Transcriptional regulator from Actinomycetes, the target: MLLNLEQQTEGRGVGAVRLGVPVHSRRCVLRQQIGAFIEHRLGDPELTPAAIAEAHHISVRYLYQVFDTHQMTVAAWIRHCRLEHCHRDLADPRLRTRSIRAIASRWGFSDAAHFSRAFRAAYGMSPSDHRQLALGHG

Starting antibody Fv, with heavy and light chains each numbered sequentially: VH: QVQLVQSGAEVKKPGASVKVSCKASGYNFIVLGISWVRQAPGQGLEWMGWITPRYGTTNYAQKLQGRVTMTTDTSTSTAYMELRSLRSDDTAVYYCARASEDEFGGFALWGRGTLVTVSS VL: DIQMTQSPSSVSASVGDRVTITCRASQGIDDDLAWYQQKPGKAPKLLIYAASSLASGVPSRFSGSGSGTDFTLTISSLQPEDFATYYCQQYHSSGYTFGGGTKVEIK

In silico complex, binder last:
């Protein structure tokens, strides 16, 4: 897999690929595949950089090189994706009766205090306050 | 290199406004909120407010309600703080700050500060 | 806003001394408490978050304790580089307020 990715050289090569013809980068394809893998497994608390690298038959070092375009670590990206799903679910009227703990757990947060701190760092308010603002007093 | 780079020092007269910028680099700007903190000469730290870059939602310190506006420009990864109707007791160093990606709670990353002097 | 009362306002100490600084919140804030060190002309540096968790790169001589309303920062053996002003901060609810600061000075 890794050797095949290098032959696709991001479309910046000399010749036909430089003449404006779109070229599918093997690194870009792998990034998309890993992104989809992560998205599908956000609810699994064992989703780690090592597990991702193993599933794609690449080193953890190469995984971080693929993710360099996000300007964040893989762990931070997973957390960001989890938080965005929680943020969306907390504002969903159909989930009004779901506890905040249940929503956080669905998206892979096993520690309530950690979730609350991460959520406040990202959104500037507690998960409870966000839900109240989005849905009204409940 | 993760950093917050602030605009330069400013001198203002009472009644004017000031707008301080804070450019983020080396991380994904939209994933963490930005706070503003000021410190008058010889005084302690005073939290002014925060803004969420993705959604533009704000929360301001009660003392500053009506005088402060915080905004972001996600295309340039820059946060702004505008303080209006300046008074001499607004003379301070103004910092932007945010939490770390891995250590939540408190502000792990700070700008170097912007001195704003308000004098007649 | 939650008020943070910090004491003492200053302390004189020698290298090697144990220094203890306290911070009291006007209402319960669980463990949503940070400690900062600030040297003249510089931005604050995070030492402790979540009342007792040591921030990355901070020496183990710094420790934090407490929950609810009463919190303590301890420097177990003061070093020359520890002479600075220390601030607590709550981040439990809007207002993210700071204590008044404690200046640690060389005796």
């Amino acid at each position: 897999m890794l050797l095949n990715l290098e032959q696709q050289t991001e479309g910046r090569g000399v010749g036909a690929v430089r003449l404006g013809v779109p070229v599918h980068s093997r690194r870009c394809v792998l990034r998309q595949q890993i992104g989809a893998f992560i998205e599908h497994r956000l609810g699994d608390p064992e989703l780690t950089p090592a597990a991702i690298a193993e599933a794609h038959h690449i080193s953890v070092r190469y995984l971080y090189q693929v993710f360099d375009t996000h300007q964040m670590t893989v762990a931070a990206w997973i957390r960001h994706c989890r938080l965005e799903h929680c943020h969306r679910d907390l504002a969903d009227p159909r989930l009004r009766t779901r506890s905040i703990r249940a929503i956080a757990s669905r998206w892979g947060f096993s520690d309530a205090a950690h979730f609350s701190r991460a959520f406040r760092a990202a959104y500037g308010m507690s998960p409870s306050d966000h839900r109240q603002l989005a849905l009204g007093h409940g | 290199q993760v950093q917050l780079v602030q605009s330069g020092a400013e001198v203002k007269k009472p009644g004017a406004s000031v707008k301080v910028s804070c450019k983020a680099s080396g991380y994904n700007f939209i994933v963490l909120g930005i706070s503003w903190v000021r410190q008058a000469p010889g005084q302690g730290l005073e939290w002014m407010g925060w803004i969420t870059p993705r959604y533009g939602t704000t929360n301001y310190a009660q003392k500053l309600q009506g005088r402060v506006t915080m905004t972001t420009d996600t295309s340039t990864s820059t946060a702004y703080m505008e303080l209006r109707s300046l008074r001499s007791d607004d003379t301070a160093v103004y910092y932007c700050a945010r939490a770390s990606e891995d250590e939540f709670g408190g502000f792990a990353l700070w700008g170097r500060g912007t001195l704003v002097t308000v004098s007649s | 806003d939650i008020q943070m009362t910090q004491s003492p306002s200053s302390v004189s100490a020698s290298v090697g001394d144990r220094v203890t600084i306290t911070c009291r919140a006007s209402q319960g804030i669980d463990d949503d408490l940070a400690w900062y060190q600030q040297k003249p002309g510089k931005a604050p540096k995070l030492l402790i978050y979540a009342a007792s968790s040591l921030a990355s790169g901070v020496p183990s001589r710094f420790s934090g304790s407490g929950s609810g309303t009463d919190f303590t920062l301890t420097i177990s053996s003061l070093q020359p580089e520890d002479f600075a002003t220390y601030y607590c901060q709550q981040y439990h609810s809007s207002g993210y307020t700071f204590g008044g600061g404690t200046k640690v000075e060389i005796k």

All structures and changes in binding described here are computed predictions, not measurements.

The first mutant combines heavy T52S and heavy F104I, which are predicted to disfavor binding relative to the starting design. Heavy Thr52 originally rests against target Tyr123, while the ring of heavy Phe104 lies against target Arg79, His114, Arg117, Ala118 and Ala121. Both replacements offer less nonpolar surface, which may be the cost, but the mutant cannot be placed reliably and neither edit is isolated. The starting design is kept.

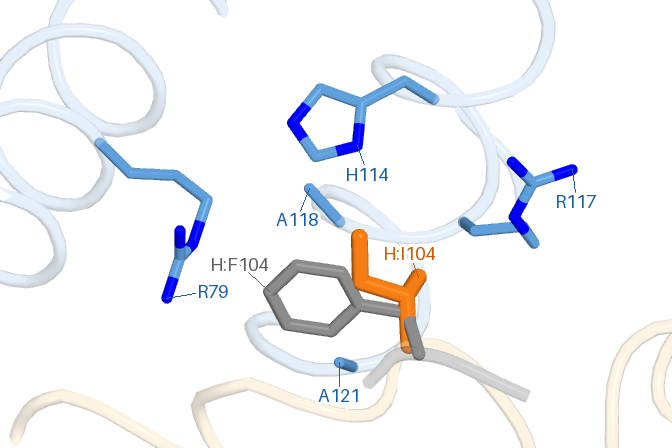
Heavy F104I beside target Arg79, His114 and Arg117, with the old side chain gray, the new one orange and target residues blue. The close-ups each come from a single predicted structure, whose polar contacts are dashed; the text counts only contacts that most of the models share.

For heavy G33I, predicted binding is much higher. Glycine contributes only a backbone hydrogen bond to target Ala121. Isoleucine keeps that bond and adds contact with target Tyr123 and Gly124, probably filling space that glycine leaves empty at the end of a target helix. Elsewhere, heavy Asn28 gains a hydrogen bond to the backbone of target His70, and light Asp31 loses its salt bridge to target Arg117. This mutant becomes the best design so far.

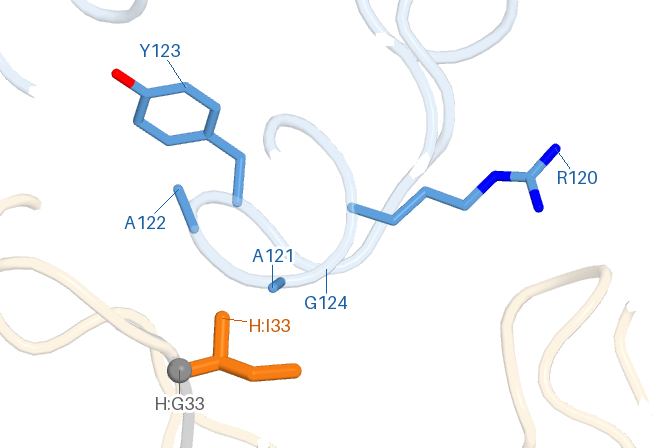
Heavy G33I beside target Ala121, Tyr123 and Gly124.

The predicted effect of heavy L32N is a large reduction in target engagement. Leucine makes a nonpolar contact with target Ala121, whose methyl group offers no partner for the amide of asparagine. That mismatch is a plausible cause, although the mutant has no dependable bound structure to confirm it. Leucine stays.

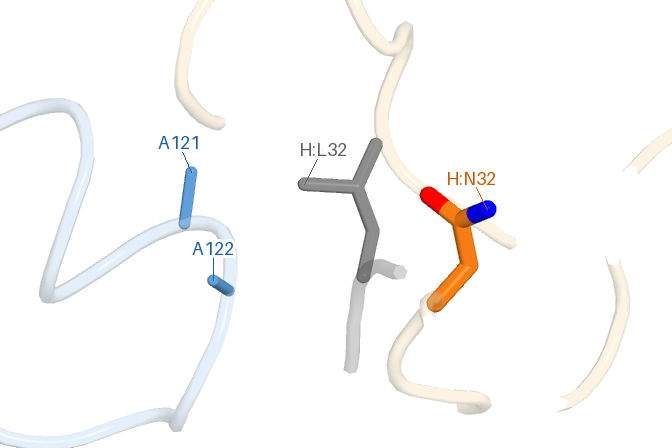
Heavy L32N beside target Ala121 and Ala122.

Heavy A99I together with heavy F104L is expected to leave binding about unchanged. Heavy Ala99 only grazes target Ala121, whereas isoleucine sits firmly against it. Leucine at heavy 104 still meets target Arg79, Ala118 and Ala121 but gives up the phenylalanine's contacts with His114 and Arg117. Light Tyr96 also loses a hydrogen bond to the backbone of target Gly124. Gains and losses may offset each other, and neither edit is carried forward.

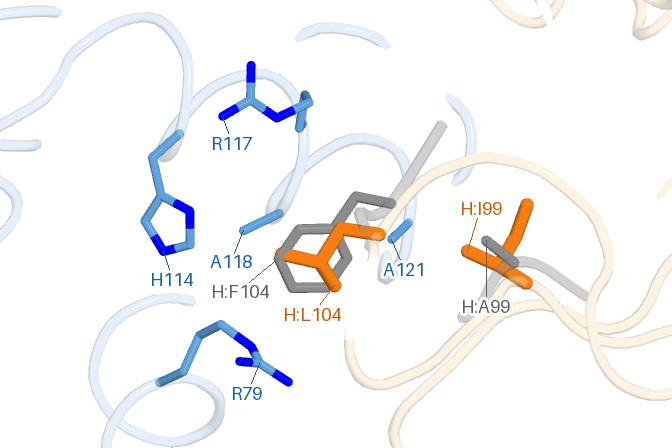
Heavy F104L and A99I beside target Arg79, Arg117 and Ala121.

When heavy I33A is modeled, it appears to impair binding. Alanine makes backbone hydrogen bonds to target Ala121 and Ala122 but lacks isoleucine's contact with Tyr123 and Gly124. Heavy Ala99 settles against target Ala121, while heavy Asn28 loses a backbone hydrogen bond to target Gln71. The added bonding apparently does not make up for the missing side-chain bulk, and isoleucine is retained.

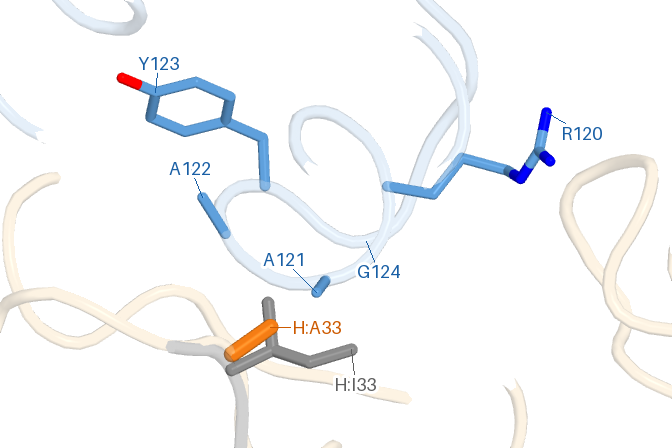
Heavy I33A beside target Ala121, Ala122, Tyr123 and Gly124.

Heavy L32D and heavy A99V, made together, are predicted to strongly disfavor binding. Both positions face target Ala121, heavy Leu32 closely and heavy Ala99 only marginally, and the mutant's placement is too uncertain to assign new contacts. Enclosing a carboxylate beside a methyl group should be costly, in keeping with the earlier asparagine result, but a contribution from the valine cannot be excluded. Both edits are dropped.

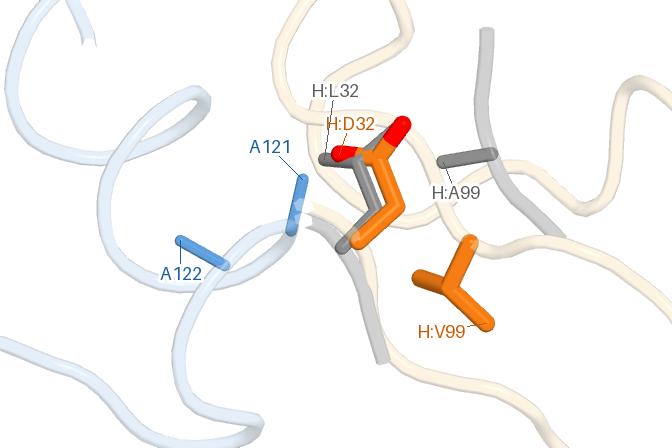
Heavy L32D and A99V, laid onto the earlier design's pose, beside target Ala121 and Ala122.

For heavy I33D, predicted binding is much lower, and no trustworthy complex emerges. Isoleucine fits against target Tyr123 and Gly124 while its backbone bonds to Ala121. Aspartate would probably have to shed water and sit near backbone carbonyls, which are poor partners for a negative charge. The best design so far keeps isoleucine.

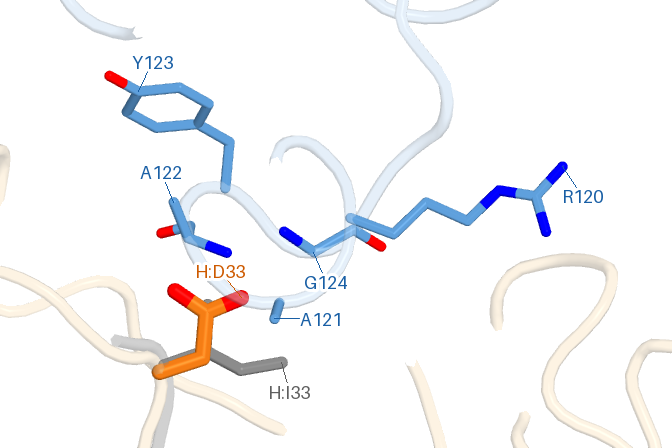
Heavy I33D, laid onto the earlier design's pose, beside target Ala121, Tyr123 and Gly124.

With light A55Q, predicted target engagement is comparable to that of the best design so far. Neither alanine nor glutamine makes a lasting contact with the target from this position in CDR-L2, which probably explains why a longer, polar side chain matters so little. The edit is not adopted.

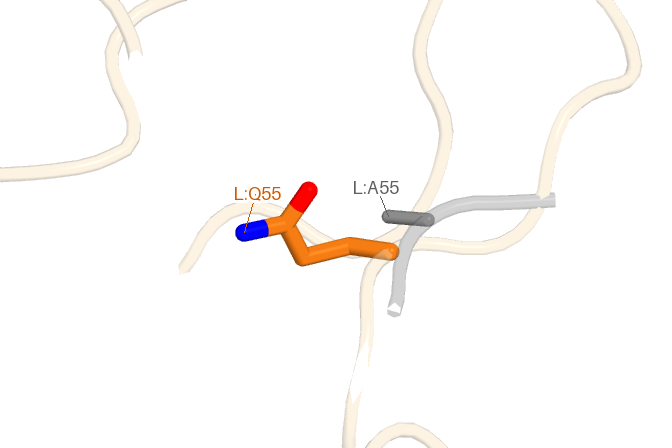
Light A55Q, with no target residue close enough to be drawn.

Heavy I33N combined with heavy F104E is expected to weaken binding greatly. The edits remove both the isoleucine against target Tyr123 and Gly124 and the aromatic ring spanning target Arg79, His114, Arg117, Ala118 and Ala121. Glutamate might in principle pair with the arginines, but no well-defined binding mode is found. The loss of nonpolar surface is a likely explanation, though it cannot be divided between the edits. Neither is kept.

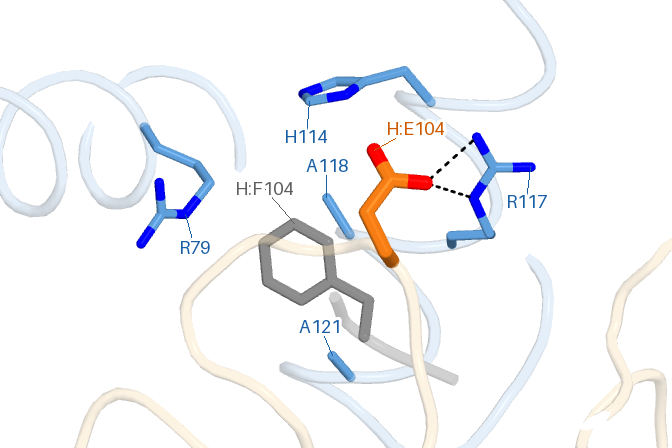
Heavy F104E beside target Arg79, His114 and Arg117.

Modeled together, heavy I33Y and heavy F104P appear to impair binding severely. Tyrosine touches target Ala121 and Gly124 but loses isoleucine's contact with Tyr123 and the backbone hydrogen bond to Ala121. Proline reaches only target Arg117 and Arg120, leaving most of the phenylalanine's site, and heavy Asn28 loses its backbone bond to target Gln71. Tyrosine may be too large and proline too compact and rigid, but their effects are not separated. The pair is discarded.

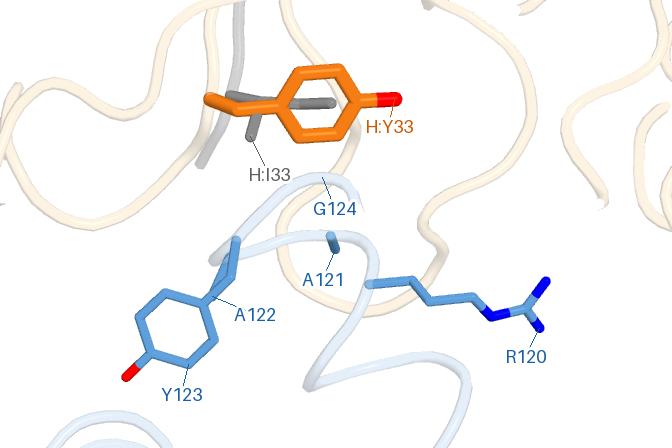
Heavy I33Y beside target Ala121, Tyr123 and Gly124.

Heavy N28D with light D32L is predicted to disfavor binding. Heavy Asn28 hydrogen-bonds to the backbones of target His70 and Gln71 and touches Met72; aspartate, whose charged side chain cannot donate a hydrogen bond, keeps only the Met72 contact. In the light chain, leucine lies against target Arg120 in place of aspartate's salt bridge, and light His92 gains a backbone hydrogen bond to that arginine. Either loss of polar contact could be responsible, and both original residues stay.

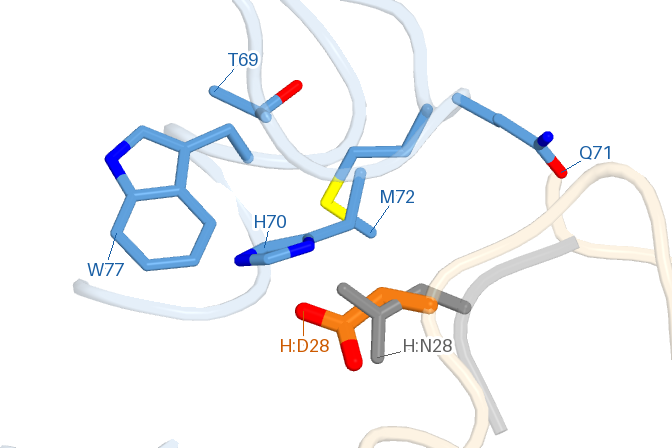
Heavy N28D beside target His70, Gln71 and Met72.

For heavy I30T with heavy A108G, predicted binding is higher. Neither position touches the target consistently, before or after. Heavy Ala99 comes to rest against target Ala121, while heavy Glu101 loses its backbone hydrogen bond to target Arg79. These contacts do not clearly explain the gain, which may come from a change in the shape of CDR-H1 or CDR-H3. Both edits enter the best design so far.

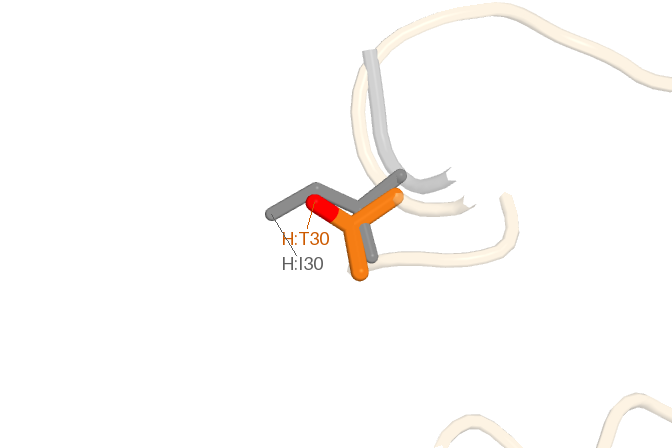
Heavy I30T, with no target residue close enough to be drawn.

The predicted effect of heavy E101D with light Y91Q is improved target engagement. Heavy Glu101 only brushes target Met72, Ala76 and Arg79, whereas the shorter aspartate restores the backbone hydrogen bond to Arg79. Light Tyr91 is marginally in contact with target Arg117 and Arg120, and glutamine with Arg120 alone. Heavy Phe104 also gains contact with target Ala121, and light Ser94 with target Met125. The smaller side chains may let the loops sit closer, although neither edit can be credited alone. Both are carried forward.

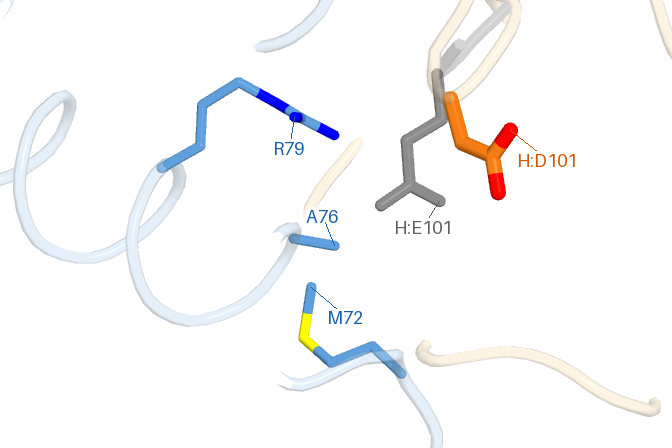
Heavy E101D beside target Met72, Ala76 and Arg79.

Heavy T52I together with heavy R54Y is expected to weaken binding greatly. Heavy Thr52 lies against target Tyr123, and heavy Arg54 forms a salt bridge with target Glu84. Tyrosine cannot supply that positive charge, and isoleucine may crowd the target's ring. With no reliable structure for the mutant, both explanations remain tentative. Threonine and arginine are retained.

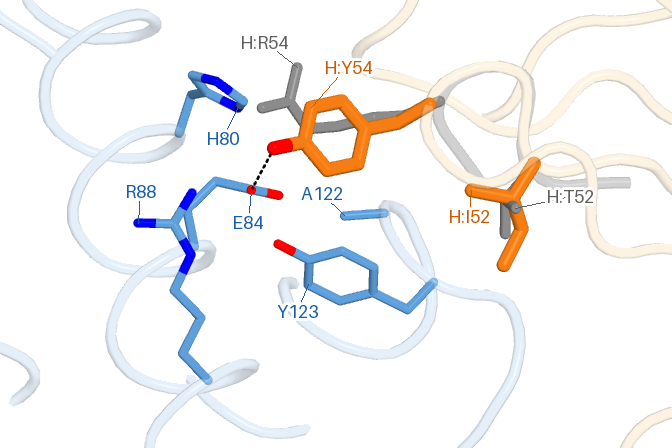
Heavy R54Y and T52I beside target His80, Glu84 and Tyr123.

In the model, light D32V appears to leave binding essentially unaffected. Aspartate now forms salt bridges with target Arg117 and Arg120, while valine simply rests against Arg120. Light Asp31 and light Ala50 also lose hold of target Arg117, as does light Ser94 of target Met125. However, heavy Phe104 and light Gln91 gain backbone hydrogen bonds to target Arg117 and Arg120, respectively. These flexible arginines seem to accept alternative partners, so the leucine tried here earlier may not have been the reason that mutant fell behind. Aspartate stays.

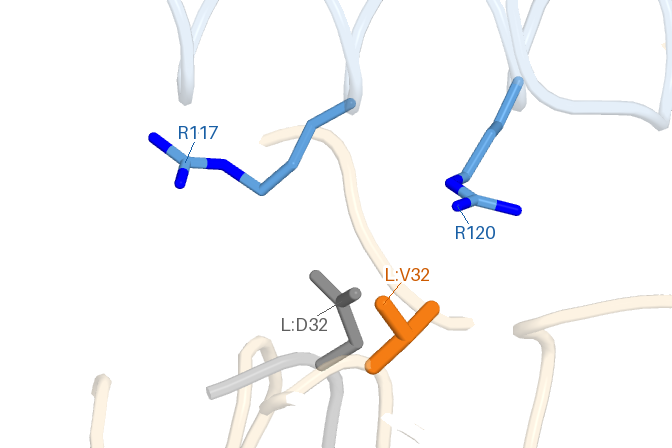
Light D32V beside target Arg117 and Arg120.

Heavy I33T is predicted to disfavor binding. Threonine keeps the backbone bond to target Ala121 and the contact with Gly124, and adds hydrogen bonds to the backbones of Ala121, Ala122 and Gly124. It loses isoleucine's nonpolar contact with target Ala121 and Tyr123. Heavy Trp50 also parts from target Tyr123, heavy Asp101 loses its bond to target Arg79, and light Ser94 leaves target Met125. As with alanine, extra hydrogen bonding seems a poor exchange for a close nonpolar fit, and isoleucine is kept.

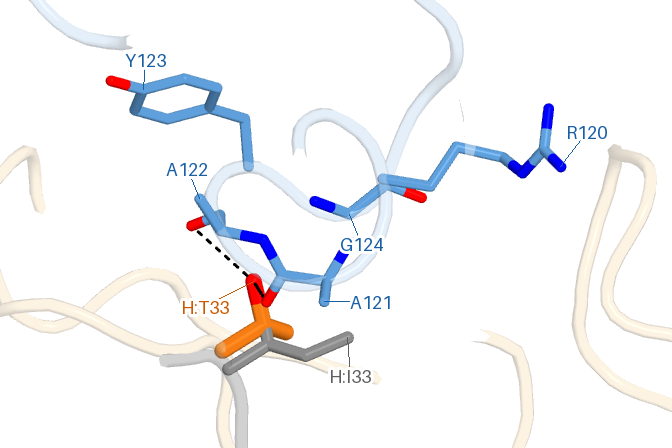
Heavy I33T beside target Ala121, Ala122, Tyr123 and Gly124.

The best design overall carries heavy I30T, G33I, E101D and A108G and light Y91Q. It has a confidently modeled interface and is predicted to bind much better than the starting design.

Final sequence: VH: QVQLVQSGAEVKKPGASVKVSCKASGYNFTVLIISWVRQAPGQGLEWMGWITPRYGTTNYAQKLQGRVTMTTDTSTSTAYMELRSLRSDDTAVYYCARASDDEFGGFGLWGRGTLVTVSS VL: DIQMTQSPSSVSASVGDRVTITCRASQGIDDDLAWYQQKPGKAPKLLIYAASSLASGVPSRFSGSGSGTDFTLTISSLQPEDFATYYCQQQHSSGYTFGGGTKVEIK

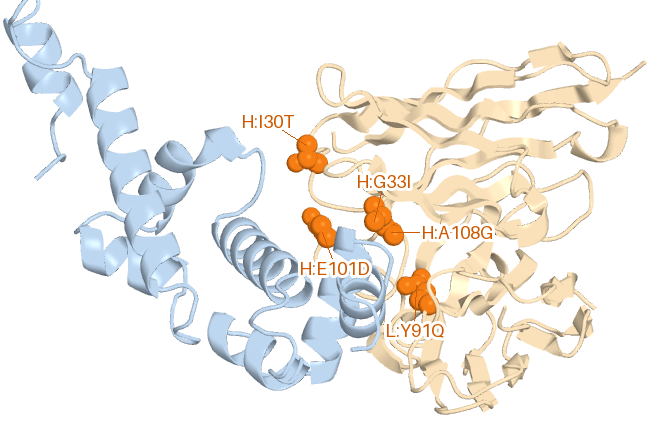
The final complex, with the target pale blue, the binder pale orange and side chains that differ from the start as orange spheres.

The predictions favor a nonpolar core around target Ala121, Tyr123 and Gly124. The clearest preference is at heavy 33, for a medium-sized, branched hydrophobic side chain with its backbone bonded to target Ala121: isoleucine outperforms glycine, alanine, threonine and aspartate. Heavy Leu32 and Trp50 flank this core. Heavy 104 appears to suit a large hydrophobic residue against the target's Arg79 and its His114 to Ala121 helix, although it is never edited alone.

Around the core, the favored designs keep polar partners: heavy Asn28 for the backbone of target His70 and Gln71, heavy Arg54 and Tyr55 for target Glu84, and the backbone of heavy Asp101 for target Arg79. Light Asp31 and Asp32 pair with target Arg117 and Arg120, though the charge at light 32 seems dispensable. The predictions argue most clearly against polar or charged side chains at heavy 32 and 33, and against shrinking heavy 33, even when doing so adds hydrogen bonds.